Designing a nanobody against glycine cleavage system H protein

Target, glycine cleavage system H protein: MSRYFTEDHEWVDVDGDIGTVGISEYAQSQLGDIVFVDVPEDGKALSKGDEAAVVESVKAASDVYSPVSGNVLEGNSQLADDPSLVNSDAEGEGWFFKITLSDPSELETLMDETAYEAFVAKL

Starting nanobody, numbered sequentially rather than by an antibody scheme: QLQLVESGGGLVQAGGSMRLSCAASRNFNIREMGWHRQAPGKQRELVAKIHREITNYADSVKGRFTISRDNTKNTVYLQMNSLKVEDTAVYYCAAKLPLSRESYWGQGTQVTVSS

The two are predicted to dock like this:
């Protein structure tokens, strides 16, 4: 079970061939109060870097890009009712969607937690 | 503030080549860079964009244009080969910052392809 990050502040937790995707604590802190999340539909095919979801705060809207290629298993239905979960638990229950990885080698291009912390510290 | 400065435009004969450059003038973490163009009387259209290592091209330029990026210079390039009169347009550099949908634009550079 390993967590990886992108320079766009997405994270992916990998357990076998299943990835869980969300945005980092840094990202939610920069966006502010989250009021809307649009997650991808079950079965949607995504390529690494595709626009997968949208997150909106009172200040801004941002695309959420898929960190990996694969097929979406499910979106987090809790976010429609309680988008503030992204603020309170961004790297836990505030996950956006789950995806079956089609190319696990893509993880080699992502940052681990230590590299991501160093990246964020320079921002 | 983020500024984008294009260079490399001008006049070229059909079948020729040209390379555009766009440099960000400040040290920013830029998520995506790309090129759009606007021909007279037409709407601005995407030409090419690059996000990390992922590139996207308009169908009309696939196989003729190549986008690339130099992260050490915070600069994006558009290599345009086999140019056609239809490629005549003002070419705009575009950038998106992380955690935003807003695009930042350069002032544009004219590319004129003569027959």
């Amino acid at each position: 079970m390993s967590r990886y990050f992108t320079e766009d502040h997405e994270w992916v937790d990998v357990d076998g061939d299943i990835g869980t995707v969300g945005i980092s604590e840094y990202a939610q802190s920069q966006l502010g109060d989250i009021v809307f999340v649009d997650v991808p539909e079950d079965g949607k095919a995504l390529s690494k870097g595709d626009e997968a979801a949208v997150v909106e705060s009172v200040k801004a809207a941002s695309d959420v890009y898929s960190p990996v290629s694969g097929n979406v298993l499910e979106g987090n239905s809790q976010l429609a009712d309680d988008p503030s979960l992204v603020n309170s638990d961004a790297e836990g229950e505030g996950w956006f969607f789950k995806i079956t990885l089609s190319d696990p080698s893509e993880l080699e291009t992502l940052m681990d937690e230590t590299a991501y912390e160093a990246f964020v510290a320079k921002l | 503030q983020l500024q984008l400065v294009e260079s490399g435009g001008g006049l070229v004969q059909a079948g020729g080549s040209m390379r555009l450059s766009c440099a960000a003038s400040r040290n920013f973490n830029i998520r995506e860079m790309g090129w759009h163009r606007q021909a007279p009387g037409k709407q601005r259209e995407l030409v090419a964009k690059i996000h990390r290592e992922i590139t996207n091209y308009a169908d009309s330029v696939k196989g003729r244009f190549t986008i690339s990026r130099d992260n050490t210079k915070n600069t994006v390039y558009l290599q345009m080969n086999s140019l056609k009169v239809e490629d005549t347009a003002v070419y705009y550099c575009a950038a998106k910052l992380p955690l935003s949908r807003e695009s930042y634009w350069g002032q544009g550079t004219q590319v004129t392809v003569s027959s």

All structures and outcomes described here were computed predictions, and binding was never measured.

1. The first trial combined R52K in the binder's CDR2 with R101E in CDR3. R52 had rested against target T6 and formed a salt bridge with D8. R101 had contacted target V54, shared a backbone hydrogen bond with A61 and formed a salt bridge with D63. The pair ranked far worse, leaving the starting design as the incumbent. No reliable binding arrangement emerged. Placing a negative charge beside target D63 was a plausible cause, although the replacements were not separated.

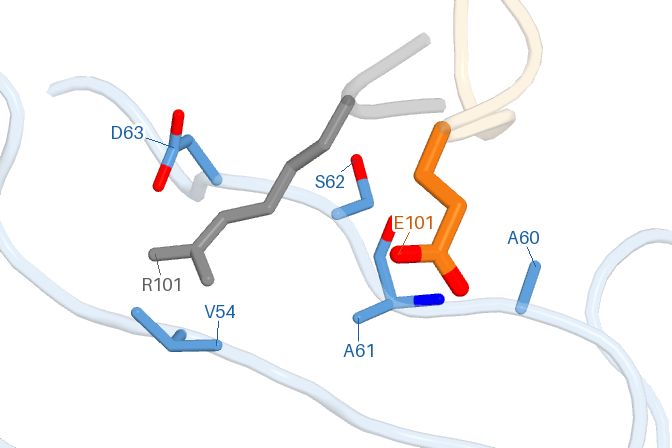
R101E beside target V54, A60, A61, S62 and D63, with the old side chain in gray, the new one in orange and target residues in blue. Each close-up shows one of several predicted models, with close polar atoms joined by dashes; the discussion ignores those that don't recur across predictions.

2. R31Q in CDR1 was paired with R101N. R31 had lain against target D8 and Y65, hydrogen bonding to the latter, while R101 had engaged V54, A61 and D63. The calculation favored this variant, which became the incumbent. Q31 kept both neighbors but now hydrogen bonded to target D8. N101 preserved the backbone bond to target A61, touched S62 and bonded to the backbone of D63, while binder K96 took over the salt bridge. Shorter, neutral amides may have fitted better, but neither could be credited alone.

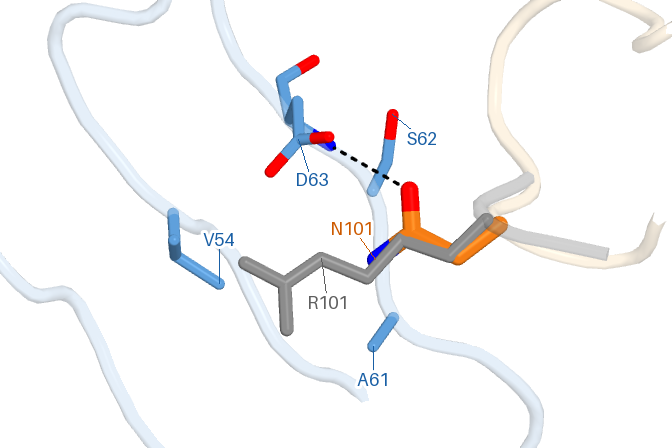
R101N with target V54, A61, S62 and D63.

3. R52Y replaced an arginine that now hydrogen bonded to target T6 and formed salt bridges with D8 and E10. The ranking was essentially unchanged, and the incumbent stayed. The tyrosine lay against target E7 and D8, hydrogen bonding to D8 and the E7 backbone. Either these contacts compensated for the salt bridges, or the bridges had contributed little.

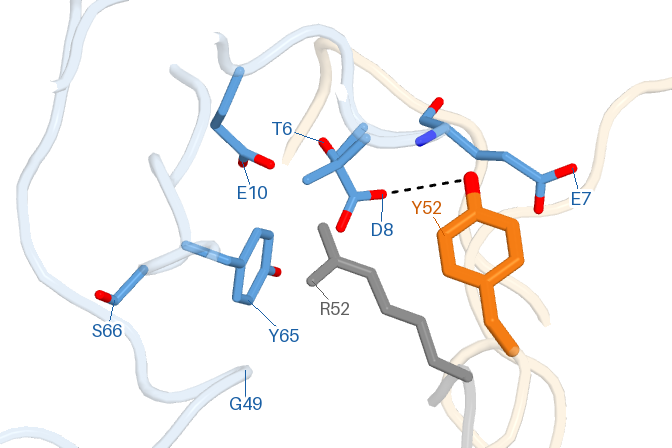
R52Y among target T6, E7, D8, E10, G49, Y65 and S66.

4. H51N and E53D were made together in CDR2. H51 had hydrogen bonded to target D8 and leaned on Y65, and E53 had formed a salt bridge with target K48. The result was a much poorer predicted binder and was dropped. It could not be placed on the target with confidence. Both new side chains were smaller, so the loss of either the histidine ring or the glutamate's reach might have been responsible.

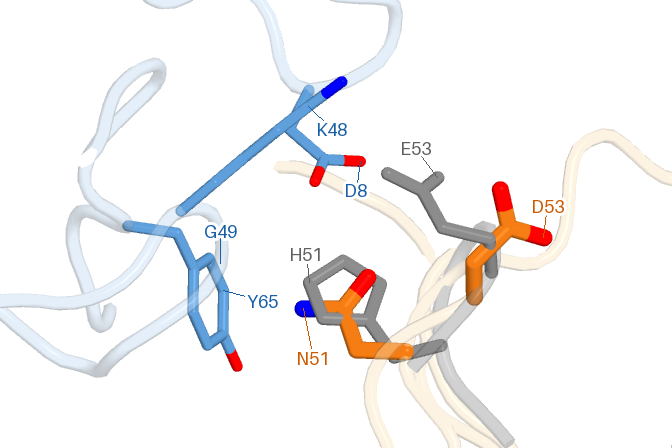
H51N and E53D near target D8, K48, G49 and Y65.

5. E53Q neutralized the partner of target K48, while P98L replaced a CDR3 proline that only grazed target E7 and H9. This combination was strongly disfavored by the calculation and was not kept. With no dependable model of the complex, contacts could not explain it. Proline restricts the backbone, so its removal may have changed the shape of CDR3, though the lost charge could also have mattered.

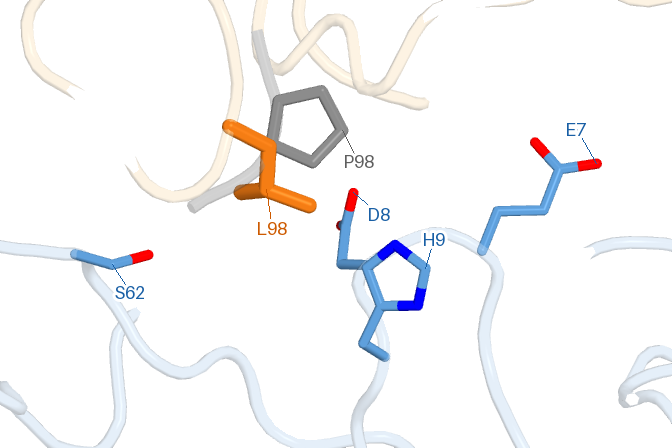
P98L with target E7, D8, H9 and S62.

6. The next trial joined P98N to N101H. P98 had made only slight contact, whereas N101 had touched target S62 and bonded to the backbone at A61 and D63. The variant underperformed badly in silico, and the incumbent stood. N98 brushed target E7 and D8. H101 lay on target A60 and A61, bonding to the A61 backbone but not to D63, and binder Q31 lost its hold on target D8. A looser loop, a bulkier residue at 101, or both may have shifted the binder.

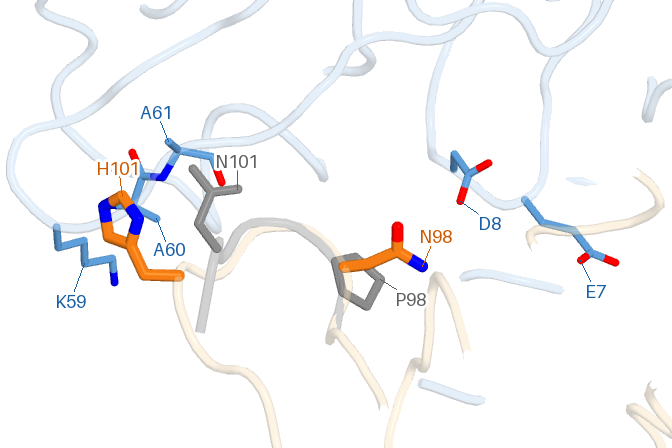
N101H and P98N near target E7, D8, K59, A60 and A61, with the old binder superimposed on the new pose.

7. L99F was combined with N101V. L99 had nestled among target H9, A27, Q30 and L31, and N101 had run along the target strand from A61 to D63. The pair ranked worse and was set aside. F99 left target Q30 and reached I23, V55 and S62, while V101 lay against K59 and A60 without the former hydrogen bonds. Binder N29 and P98 gained contact with target H9, but K96 lost its salt bridge. The added nonpolar contact apparently failed to offset the lost polar interactions.

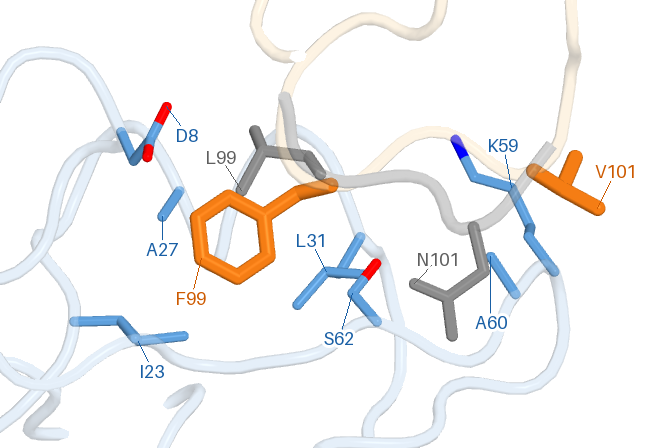
L99F and N101V among target D8, I23, A27, L31, K59, A60 and S62.

8. E53D was then made alone, shortening the side chain that paired with target K48. The calculation had no real preference, so E53 was retained. The aspartate scarcely reached K48, and binder Q31 came away from target Y65. The salt bridge therefore seemed dispensable, which pointed to H51N as the likelier source of the loss in trial 4.

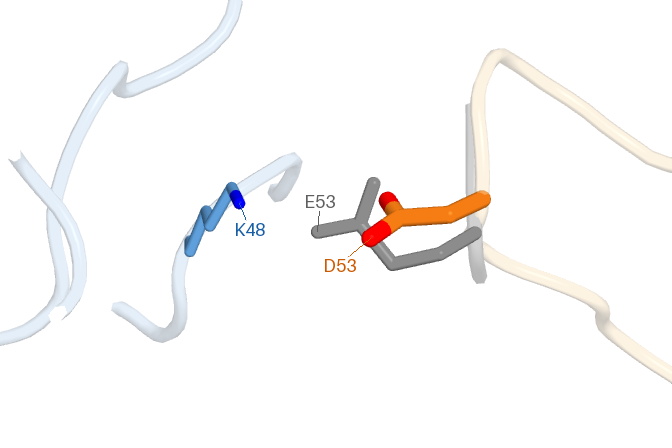
E53D beside target K48.

9. R52G removed the side chain that bonded to target T6 and paired with D8 and E10. The glycine variant outperformed the incumbent in silico and took its place. G52 had no persistent contact with the target, and binder Q31 left target Y65, but framework residue K73 gained a salt bridge to target E7. Glycine's small size and backbone freedom may have let the binder settle differently. As in trial 3, the arginine's salt bridges seemed less valuable than they looked.

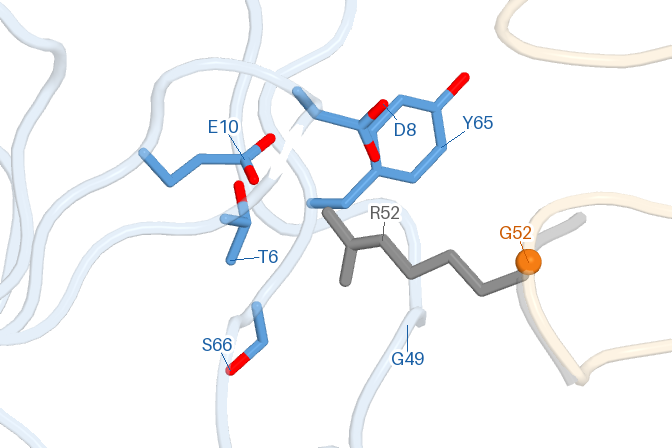
R52G with target T6, D8, E10, G49, Y65 and S66.

10. S100Y put a large aromatic residue in place of a CDR3 serine that lightly touched target A61 and S62. It ranked far worse and was discarded. The tyrosine merely skimmed target A60, A61 and S62. Binder N29 gained contacts with target F119 and the E7 backbone, while K73 lost its salt bridge. The ring probably found no pocket and disturbed the binder's seating instead.

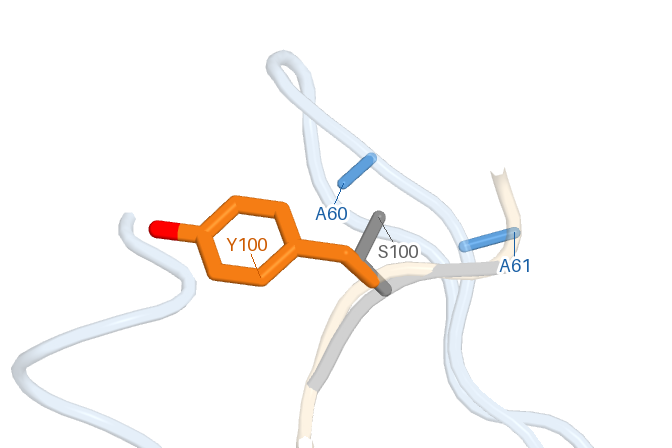
S100Y next to target A60 and A61.

11. N101L exchanged the amide lying along target A61, S62 and D63 for a hydrocarbon of similar size. The calculation disfavored it, and asparagine stayed. Leucine contacted the same stretch and kept the backbone bond to A61, but the bond to the D63 backbone disappeared. Binder Q31 regained target Y65, and K73 parted from target E7. This single replacement suggested that position 101 needed suitable hydrogen bonding as well as suitable shape.

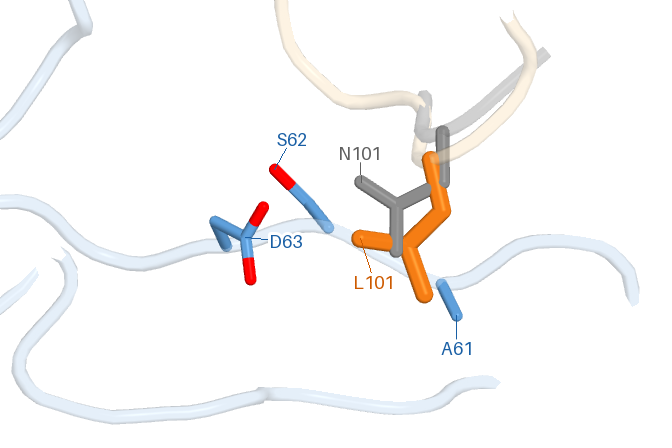
N101L along target A61, S62 and D63.

12. In CDR1, N29I replaced an asparagine that rested on target L123. A far poorer predicted binder resulted, and the incumbent was unchanged. Isoleucine hardly met L123, binder K73 lost its bridge to target E7, and binder L99 lost target L31. A nonpolar neighbor was thus no guarantee that a nonpolar residue would fit. Branching close to the backbone may have distorted the loop.

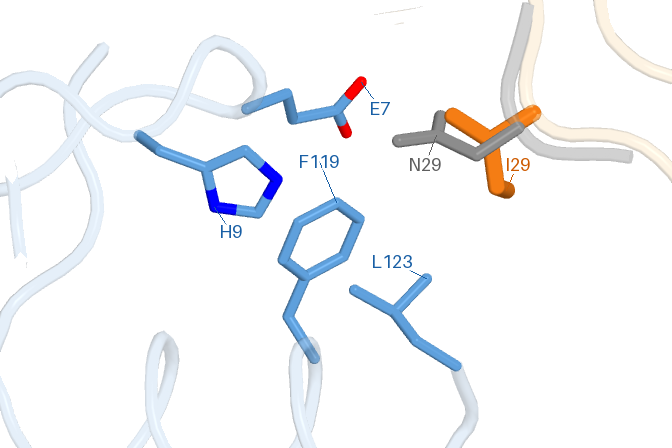
N29I near target E7, H9, F119 and L123.

13. K96W and P98N were introduced together in CDR3. In the incumbent, K96 made only glancing contact with target D63 and Y65, as did P98 with H9. The variant ranked much worse and was abandoned. Its position on the target was uncertain. The original residues may have mattered indirectly, lysine by supplying positive charge near an acidic surface and proline by shaping the loop, but their effects could not be disentangled.

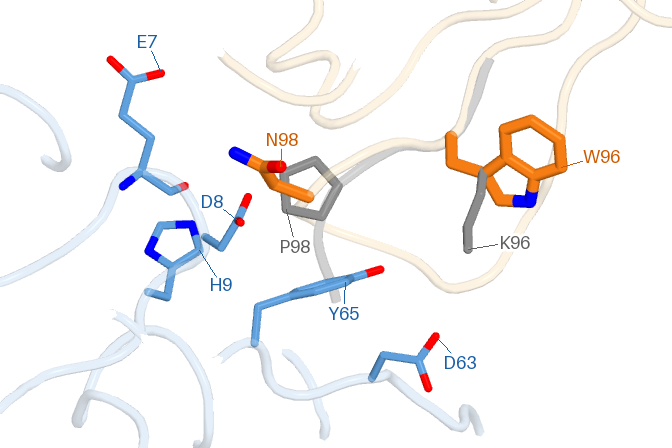
P98N and K96W near target E7, D8, H9, D63 and Y65, with the variant overlaid on the earlier design's pose.

14. Q31K and H51E altered residues that both hydrogen bonded to target D8, with H51 also lying against Y65. The calculation heavily disfavored the pair, and neither was carried forward. No trustworthy complex was predicted. Glutamate at 51 would be expected to repel D8 and lacked a ring to set against Y65, though the lysine may have contributed too.

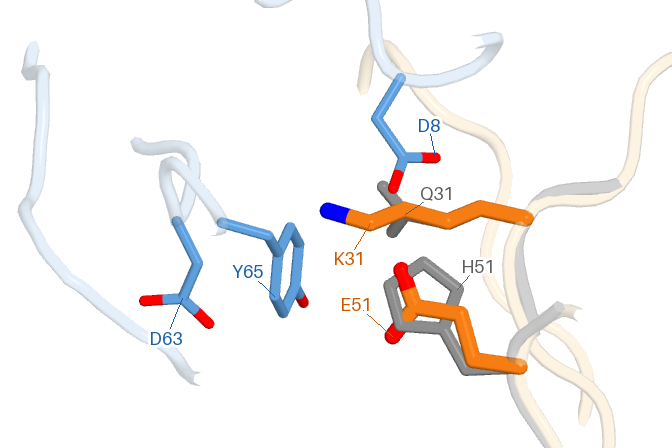
Q31K and H51E near target D8, D63 and Y65, with the variant placed in the earlier design's pose.

15. S103L changed a CDR3 serine that had no lasting contact with the target. The variant was a better predicted binder and became the incumbent. Leucine made no steady contact either, but nearby N101 now pressed against target D63 and gained a hydrogen bond to its side chain. The benefit was presumably indirect, perhaps from a loop conformation that presented N101 more effectively.

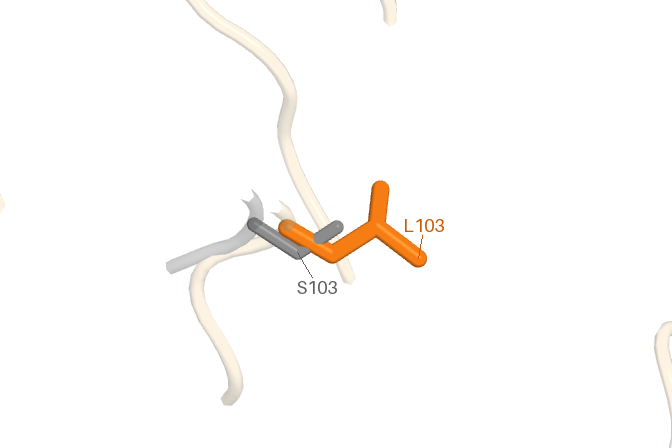
S103L, with no target residue near enough to be drawn.

16. H51N was tried with I54T in CDR2. H51 had bonded to target D8 and contacted Y65, while I54 only brushed target K48. This pair greatly underperformed the incumbent in silico and was dropped. The prediction gave no well-defined arrangement. Together with trials 4 and 14, the result suggested a need for the histidine, which offered both a hydrogen bond and a flat packing surface, although H51 was never replaced alone.

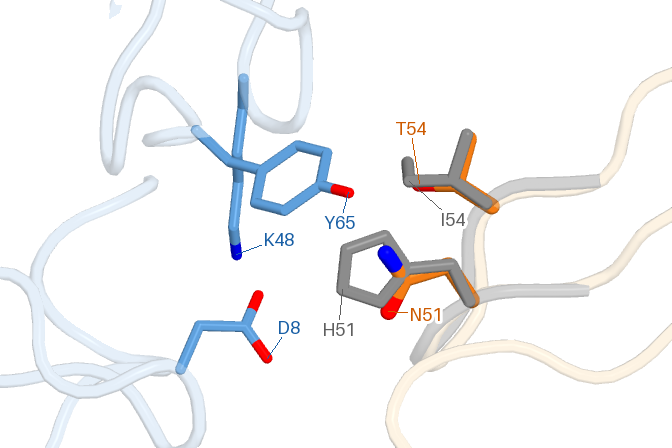
H51N and I54T near target D8, K48 and Y65, with the variant superimposed on the earlier design's pose.

17. I54L was combined with L99R. I54 had been at the fringe of target K48, and L99 had sat against target H9 and the helical residues A27, Q30 and L31. The ranking was far worse, so the incumbent remained. No binding mode could be assigned with confidence. A likely difficulty was the cost of moving a charged arginine out of water into a partly nonpolar patch.

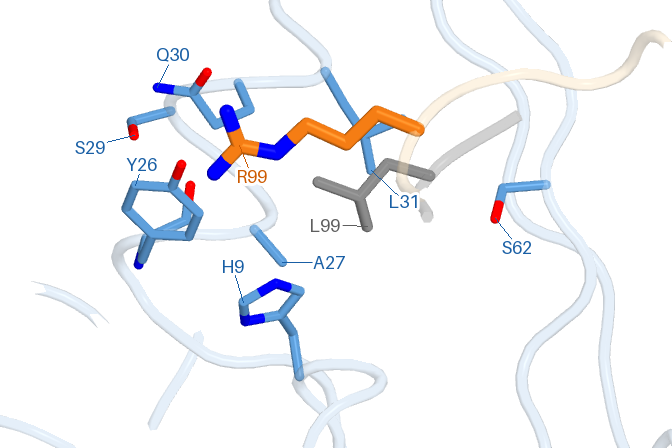
L99R among target H9, Y26, A27, S29, Q30, L31 and S62, with the variant overlaid on the earlier design's pose.

18. N101E replaced the asparagine that now touched target S62 and hydrogen bonded to the A61 backbone and to both the backbone and side chain of D63. The variant was a poorer predicted binder and was not adopted. Glutamate kept only a faint contact with target A61, while binder N29 gained contact with target F119. Repulsion from D63 and the loss of the amide's hydrogen bond donor were the probable causes.

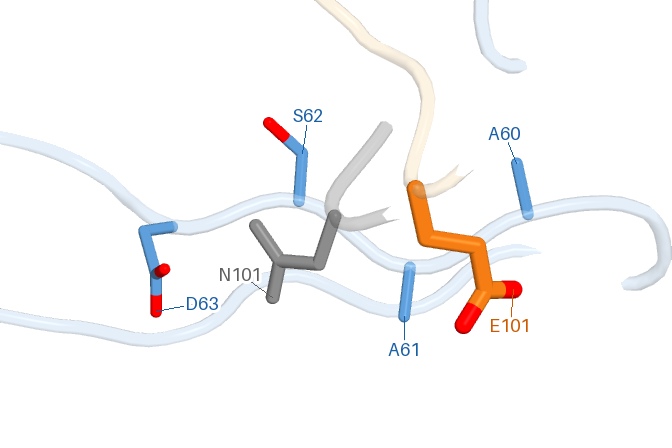
N101E beside target A60, A61, S62 and D63.

19. I54L was made by itself, at the position that just reached target K48. It ranked about level with the incumbent, which was kept. Leucine rested on target G49, apparently an even exchange at the edge of the interface. This implicated L99R as the main cause of the loss in trial 17.

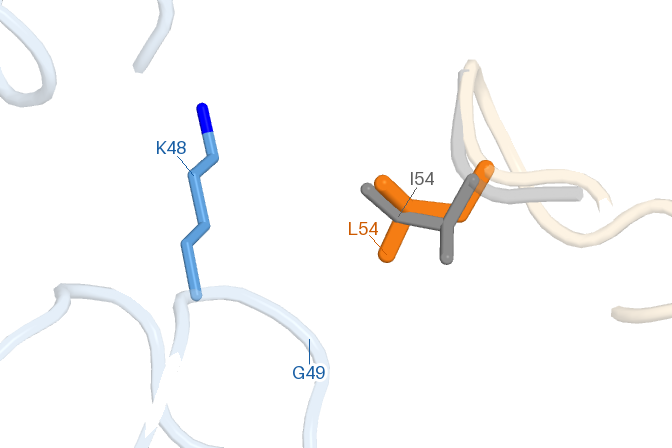
I54L with target K48 and G49.

The best design overall came from trial 15 and carried R31Q, R52G, R101N and S103L. It ranked far better than the starting nanobody, and its interface was predicted with confidence.

Final sequence: QLQLVESGGGLVQAGGSMRLSCAASRNFNIQEMGWHRQAPGKQRELVAKIHGEITNYADSVKGRFTISRDNTKNTVYLQMNSLKVEDTAVYYCAAKLPLSNELYWGQGTQVTVSS

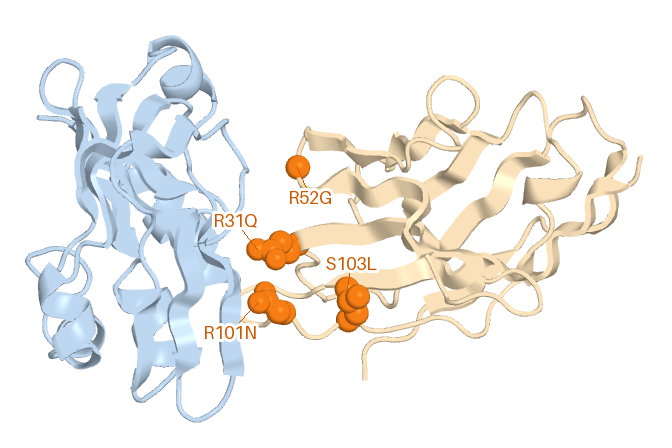
The whole final complex, with the target in pale blue, the binder in pale orange and side chains that differ from the start as orange spheres.

Taken together, the predictions favored a binder that met the target's acidic residues D8 and D63 with hydrogen bonding side chains of moderate size. Binder Q31 and H51 bonded to target D8, with the histidine ring also against Y65. At binder position 101, a short, neutral amide was preferred, with the main chain pairing to target A61 and the residue also bonding to D63. Leucine at 99 supplied nonpolar contact with target H9, A27, Q30 and L31. Around this core, binder N29 rested on target L123, K73 paired with target E7, and K96 hydrogen bonded to target Y65. Glycine at 52 and leucine at 103 were favored without steadily touching the target, and conservative replacements at 53 and 54 made little difference.

The predictions argued against leucine or glutamate at binder position 101, tyrosine at 100 and isoleucine at 29, each tested alone. Arginine at 99 and the loss of H51, K96 or P98 also appeared best avoided, although that evidence came only from paired replacements. On this target, the calculation generally favored well-placed hydrogen bonds over added bulk or charge at the interface.